# Interface edits in a minibinder against a dinitrogenase cofactor biosynthesis protein

The target is the dinitrogenase iron-molybdenum cofactor biosynthesis domain-containing protein from Eubacteriales.

Target sequence: MNNKIAIASTDGKVVNEHFGRAQHFHIFEIGKGGYRHLESRTVSACCHSQGHNHEAFDKVAKALRDCRAIIVAKIGEGASTYLESKGFLVFEAPYLIDGVMKKIIEDNLLEGGA

Starting minibinder: MEKIKEDFEKVKKSEDKEKEFDKFKDKYMLGSKFSEIFKELKEEDEKLLYEILDLAGKLAKERGKGRYALIFN

Folding the sequences together gives this model.
């Protein structure tokens, strides 16, 4: 089971970024009885004045392809559907990162996806 | 603090809580502003903080995103 989680955050403490504007993802790994921060990744937030945001979704998906789940404060239906089609579990959870991670571990939420 | 509480009461009383909460999230629950508000509420009105977060989880669950929603009551 892949046990890496990407969290959109500006400060590494609170899940506070909209997926479409997130530039900083903090990568965590769940282990026995806990979790640890592995690294931070920067991905260009891509705003297209001419229309489609599919390229921006794909850039983020590729940058996070080693992760099982993506956790953000807010995400649109189109982006969420796209990420799920790529095999990601998507959580919309504006809260403390520590609390989100503990809940995921406690309830074994990474095993809920196909 | 009083403005956040007033706006949240408006959400709770609305007929379309998902739409009104979406606006509330845009105003208070994104970026560094959310980090500051989270800290302030945690220290000054922790009950309100958890009411807001509980509604967020319930609404996410109702939309189908909520199979992974967090509820902290």
């Amino acid at each position: 089971m892949n046990n890496k989680i990407a969290i959109a955050s500006t400060d590494g403490k609170v899940v506070n970024e909209h997926f479409g504007r997130a530039q900083h993802f903090h990568i965590f790994e769940i282990g026995k009885g806990g979790y640890r921060h592995l690294e931070s990744r920067t991905v260009s937030a891509c705003c297209h004045s001419q229309g489609h945001n599919h390229e921006a979704f794909d850039k983020v998906a590729k940058a996070l392809r080693d992760c099982r789940a993506i956790i953000v404060a807010k995400i649109g239906e189109g982006a969420s559907t796209y990420l799920e089609s790529k095999g990601f579990l998507v959580f919309e959870a504006p809260y403390l990162i520590d609390g989100v991670m503990k809940k995921i571990i406690e309830d074994n939420l990474l095993e809920g996806g196909a | 603090m009083e403005k956040i509480k007033e706006d949240f009461e408006k959400v709770k009383k609305s007929e379309d809580k998902e739409k009104e909460f979406d606006k509330f999230k845009d105003k208070y629950m994104l970026g560094s502003k959310f980090s500051e508000i989270f800290k302030e509420l945690k220290e000054e009105d922790e009950k309100l903080l958890y009411e807001i977060l509980d509604l967020a989880g319930k609404l996410a669950k109702e939309r189908g995103k909520g199979r992974y929603a967090l509820i902290f009551n």

All structures and changes in binding are computational predictions, not laboratory measurements.

## Around target Asn16 and the Leu89–Glu92 strand

The first candidate changes binder Gly31 to Trp's smaller aromatic relative, Tyr, and under this edit predicted affinity falls sharply. Gly31 lies in a loop, where its backbone hydrogen-bonds to target Asn16. The variant cannot be placed reliably on the target, which suggests that this close approach needs the small size or backbone freedom of glycine.

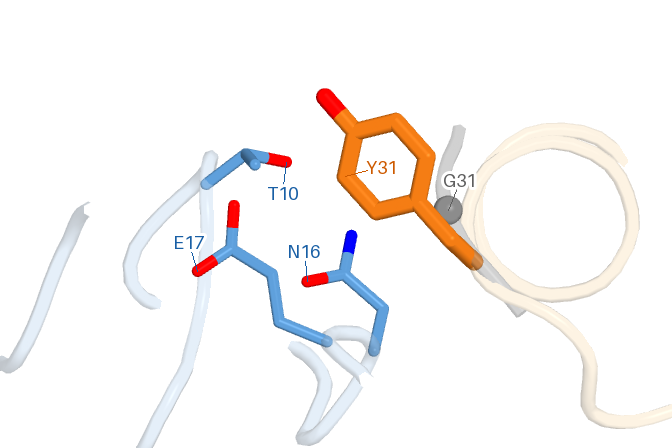
Gly31 to Tyr beside target Thr10, Asn16 and Glu17, with the old residue gray, the new one orange and target residues blue. The close-ups each come from a single predicted structure, whose polar contacts are dashed; the discussion ignores those that don't recur across predictions.

With binder Lys65 to Glu and Tyr68 to His, the modelled association is weaker than in the working design. Of these loop residues, Lys65 has no stable partner, whereas Tyr68 rests against target Leu89 and Phe91. A smaller, more polar histidine may cover that hydrophobic patch less well, but the new pose is uncertain and neither edit is isolated.

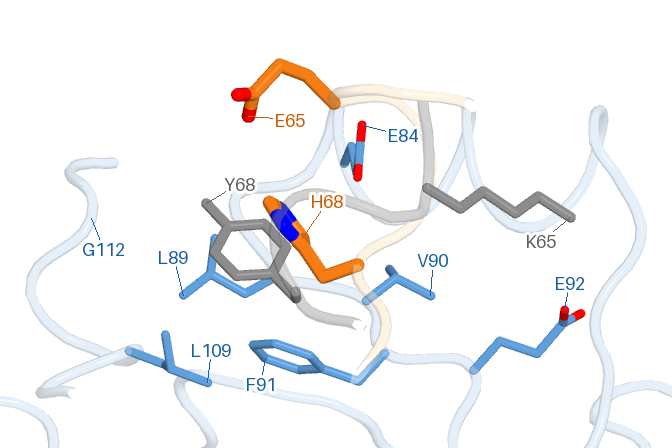
Tyr68 to His and Lys65 to Glu, with target Glu84 and Leu89 through Glu92.

The pair Phe34 to Leu and Arg63 to Lys is computed to be affinity-reducing. Binder Phe34, in helix 3, lies against target Val14, Asn16 and Pro94, while Arg63, in helix 4, forms a salt bridge with target Glu92. Although hydrophobicity and charge are preserved, no dependable pose emerges, so side-chain shape may matter at either position.

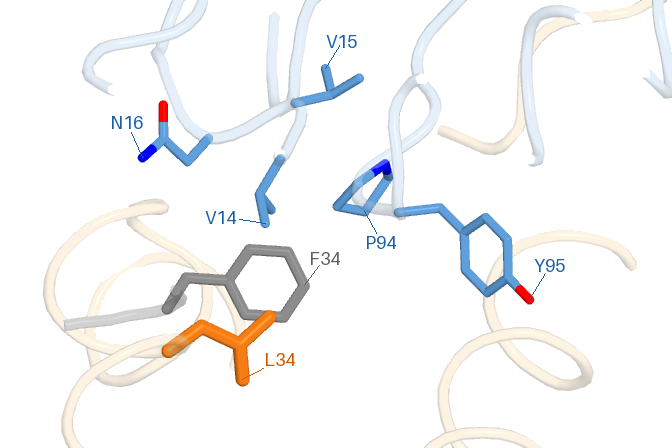
Phe34 to Leu, superimposed on the earlier pose, with target Val14, Asn16 and Pro94.

According to the prediction, Phe34 to Gln with Leu70 to Met makes the binder worse at holding the target. Binder Leu70 originally reaches from its loop to target Ala93 and Val100. The new contacts are unresolved, but both candidates lacking Phe34 lose ground, which is consistent with a role for its ring without proving one.

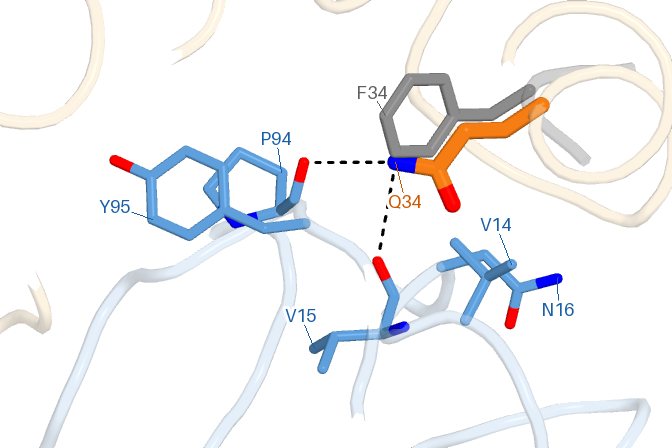
Phe34 to Gln, with target Val14, Asn16, Pro94 and Tyr95.

The model indicates that Leu30 to Ser with Gly31 to Gln likely diminishes binding greatly. Binder Leu30 only skims the target around His18 and Ala73, so suspicion falls on replacing the glycine that bonds to target Asn16. There is no trustworthy pose against which to check this.

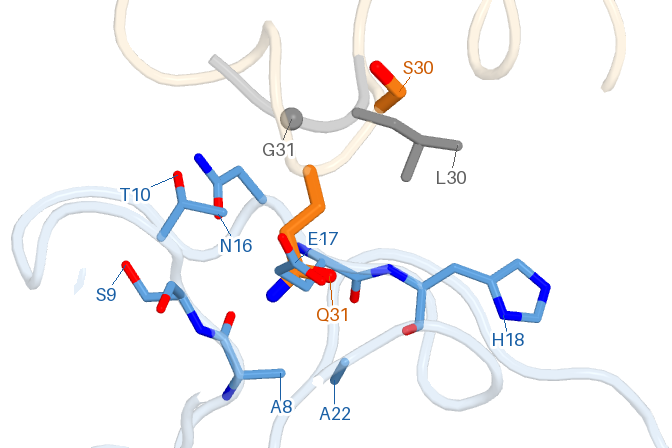
Gly31 to Gln and Leu30 to Ser, superimposed on the earlier pose, with target Thr10, Asn16, Glu17 and His18.

Combining Gly31 to Met with Ser35 to Leu seems to hurt predicted binding severely. Binder Ser35, in helix 3, hydrogen-bonds to target Asp11 and Asn16, which a leucine side chain cannot do, and the binder's placement is again uncertain. Aromatic, polar and aliphatic replacements of Gly31 have now all accompanied large losses, and the starting sequence remains the working design.

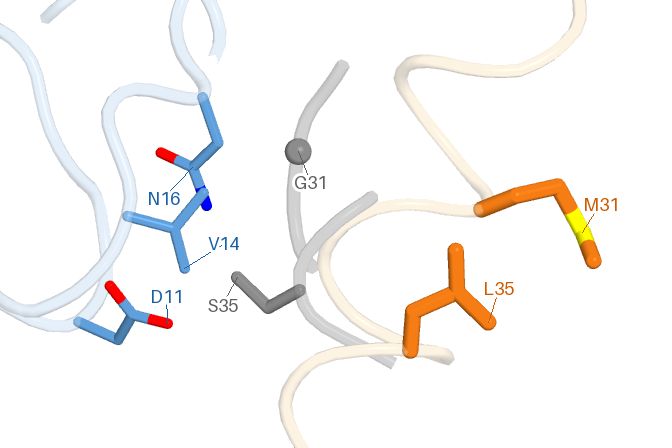
Ser35 to Leu and Gly31 to Met, superimposed on the earlier pose, with target Asp11, Val14 and Asn16.

## The binder's central helices and C-terminal loop

Under Ser32 to Glu, Phe38 to Ile and Ala69 to Gly, predicted affinity rises sharply. In binder helix 3, Glu32 hydrogen-bonds to target Thr10, which serine only grazed, despite approaching the like charge of target Asp11. Ile38 keeps the contacts with target Tyr95 and Leu96 and adds Val14, while Gly69, in the loop, comes just within reach of target Glu92. Elsewhere, binder Phe34 meets target Tyr95, binder Lys42 meets target Leu96, and the backbone of binder Gly66 bonds to target Glu84. The compact isoleucine may let the helix settle closer, although the credit cannot be divided. All three edits enter the working design.

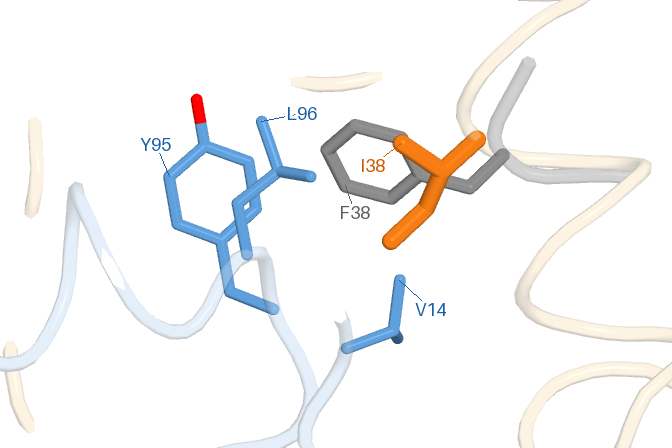
Phe38 to Ile, with target Val14, Tyr95 and Leu96.

In the candidate carrying Ser35 to Asp, Arg67 to Glu and Leu70 to Lys, the computed association is far weaker than in the working design. Asp35 gives up serine's hydrogen bonds and sets a negative charge near target Asp11. Glu67 loses arginine's salt bridge to target Glu92 and its hydrogen bond to the backbone of target Ile75. Lys70 leaves the hydrophobic patch of target Phe91, Ala93 and Val100. Each edit plausibly introduces a charge that its surroundings disfavor.

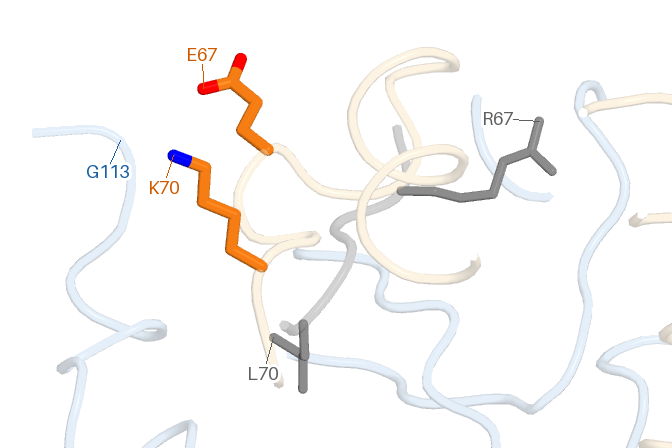
Arg67 to Glu and Leu70 to Lys, with the earlier binder superimposed on the new pose and target Gly113 drawn.

Lys25 to Arg, in binder helix 2, is predicted to be roughly affinity-neutral. Either side chain forms a salt bridge with target Glu92 and lies along target Lys74, which may explain the tolerance. Arginine, however, loses the hydrogen bond to the backbone of target Ala73 and brings its charge close to that of Lys74. The working design keeps lysine.

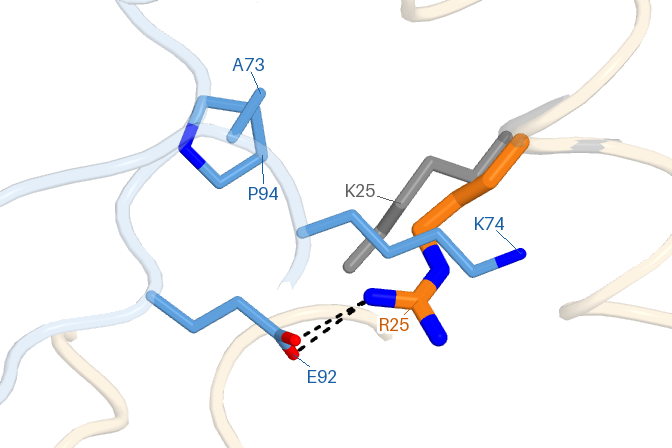
Lys25 to Arg, with target Ala73, Lys74, Glu92 and Pro94.

By the prediction, Lys65 to Asn leaves the binder little better or worse at holding the target. Lysine only brushes target Glu84, whereas asparagine hydrogen-bonds to target Ser80. The backbone bond from binder Gly66 to target Glu84 disappears, perhaps cancelling the gain, and the edit is not retained.

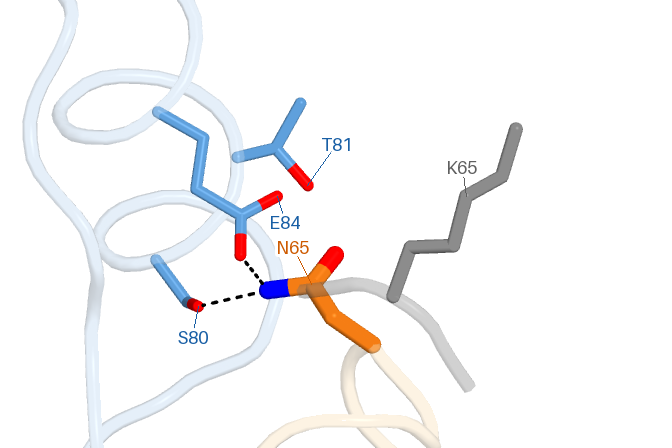
Lys65 to Asn, with target Ser80, Thr81 and Glu84.

Judging from the model, Leu70 to Ile likely enhances binding. This binder residue stays against target Phe91, Ala93 and Lys103, and exchanges target Val100 for Ile104 and Leu109. Isoleucine branches nearer the backbone and apparently fits this largely hydrophobic surface better, even though binder Ile71 loses a backbone hydrogen bond to target Lys103. The edit is carried forward.

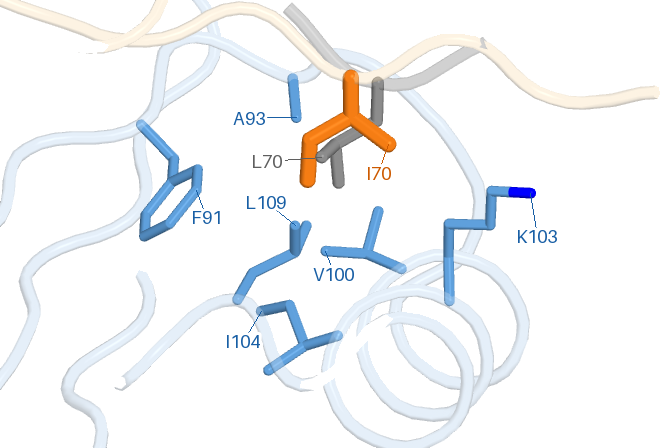
Leu70 to Ile, with target Phe91, Ala93, Val100, Lys103, Ile104 and Leu109.

## Along target Glu92, Tyr95 and Leu96

Lys42 to Leu, in binder helix 3, appears to do great harm to predicted binding. Lysine lies against target Leu96, which the shorter leucine scarcely reaches. Packing also lapses between binder Lys25 and target Lys74, and between binder Ser35 and target Val14. Reach may therefore matter more here than hydrophobicity, and Lys42 stays.

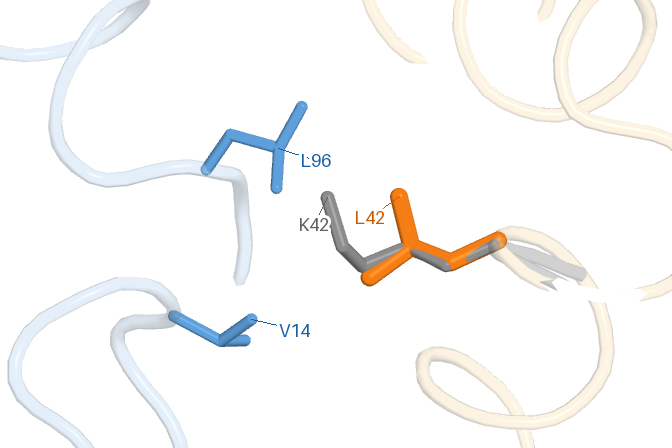
Lys42 to Leu, with the earlier binder superimposed on the new pose beside target Val14 and Leu96.

Under Arg63 to Lys and Phe72 to Tyr, modelled affinity moves upward. Binder position 63 now has no persistent target contact with either side chain, and Tyr72 lies against target Tyr95, Val100 and Lys103 just as phenylalanine did. The edited residues' contacts thus leave the gain unexplained, although binder Lys65 newly meets target Glu77 and bonds through its backbone to target Ser80. Both edits join the working design.

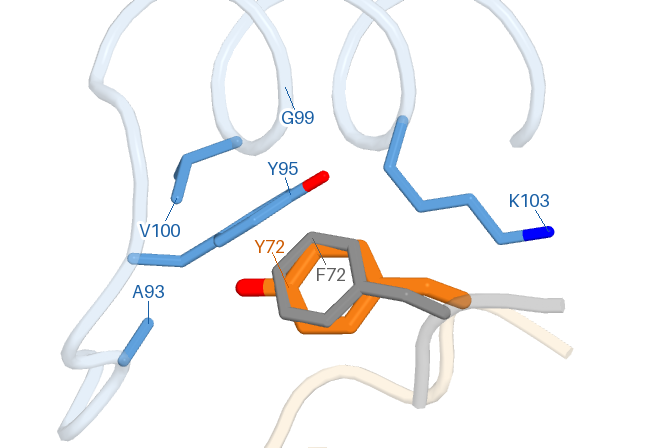
Phe72 to Tyr, with target Tyr95, Val100 and Lys103.

With Met29 to Leu and Arg67 to Trp, the association is expected to be much weaker than in the working design. In binder helix 2, Met29 rests on target Pro94, which leucine only grazes. Trp67 lies against target Ile75 and Glu92 but lacks arginine's hydrogen bond to the Ile75 backbone. Binder Tyr50 also releases target Tyr95, and binder Lys25 loses its bond to target Ala73, suggesting a disturbance that spreads beyond the edited sites.

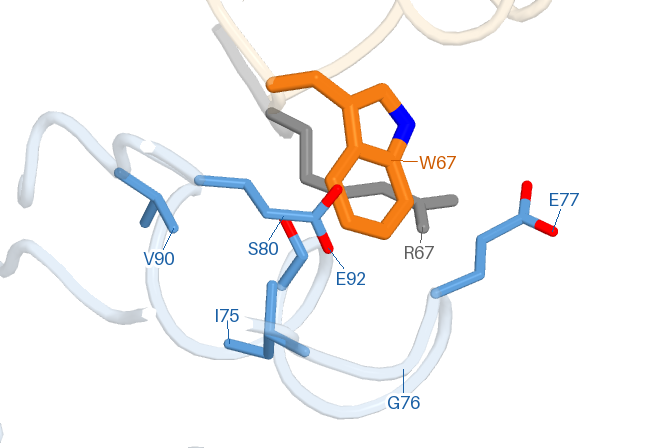
Arg67 to Trp, with target Ile75, Glu77 and Glu92.

Leu49 to Ile, in binder helix 4, is computed to be strongly affinity-reducing. Isoleucine engages target Tyr95 more fully than leucine does, but binder Tyr50 stops packing against that ring, and the bond from binder Lys25 to target Ala73 is lost. The local gain may come at the expense of how the helices are seated, and the edit is dropped.

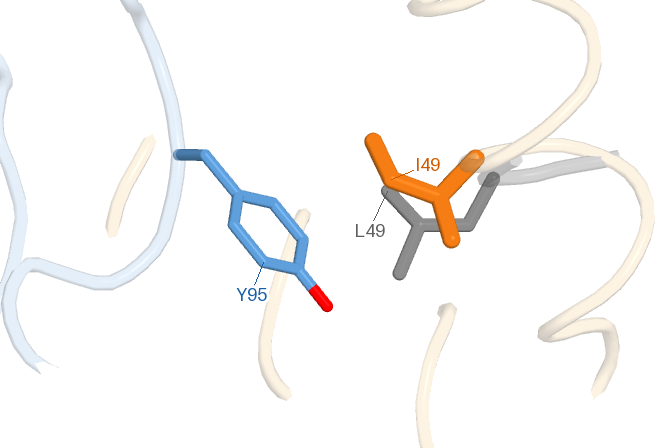
Leu49 to Ile, with target Tyr95.

According to the prediction, Arg67 to Phe with Tyr68 to Trp makes the binder far worse at holding the target. The pose shifts: Phe67 occupies the patch used by binder Ile70, which loses target Phe91, and Trp68 moves toward target Tyr95 and Val100. The backbone pairing of binder Tyr68 with target Val90 and Glu92 disappears, as does arginine's bond to target Ile75. The new rings seem to draw the loop out of register, and neither is kept.

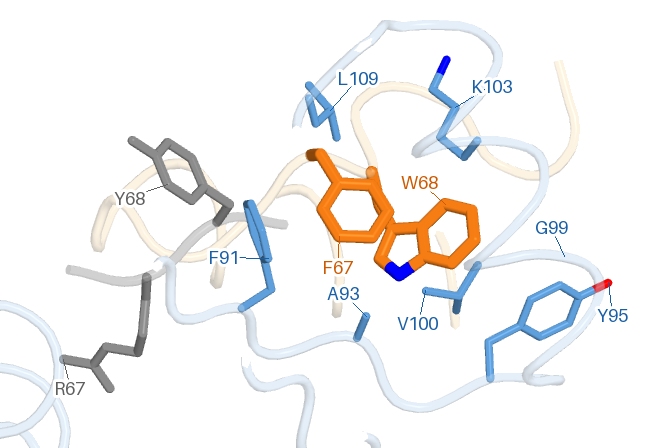
Arg67 to Phe and Tyr68 to Trp, with the earlier binder superimposed on the new pose beside target Phe91, Tyr95, Val100 and Lys103.

## The interface as a whole

The best design carries Ser32 to Glu, Phe38 to Ile, Arg63 to Lys, Ala69 to Gly, Leu70 to Ile and Phe72 to Tyr. Its interface is confidently modelled, and it is predicted to bind far better than the starting design.

Final sequence: MEKIKEDFEKVKKSEDKEKEFDKFKDKYMLGEKFSEIIKELKEEDEKLLYEILDLAGKLAKEKGKGRYGIIYN

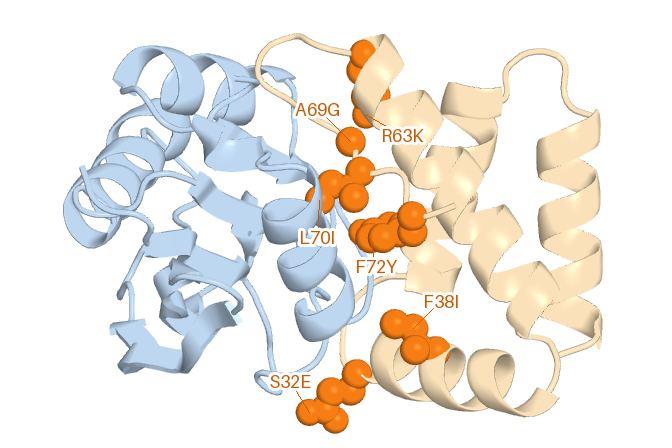
The final complex, with the target pale blue, the binder pale orange and side chains that differ from the start as orange spheres.

The predictions favor a binder that approaches target Asn16 with glycine at position 31 and a small, neutral hydrogen-bonding residue at 35. The target surface of Val14, Pro94, Tyr95 and Leu96 is covered by binder Met29, an aromatic Phe34, a compact Ile38, a long Lys42, and Tyr50 and Leu53, with leucine preferred at neighboring position 49. Charges are complementary: binder Asp22 and Asp26, which are never edited, face target Lys74, and a basic residue at 25 faces target Glu92.

In the binder's C-terminal loop, the favored arrangement has Arg67 bonded to the target backbone, Tyr68 paired with the target strand, isoleucine at 70 and an aromatic ring at 72. The predictions disfavor bulky replacements for Gly31, leucine at 42 and isoleucine at 49. On the weaker evidence of combined edits, they also argue against removing the Phe34 ring, an acid at 35 or 67, a lysine at 70, and an aromatic residue in place of Arg67.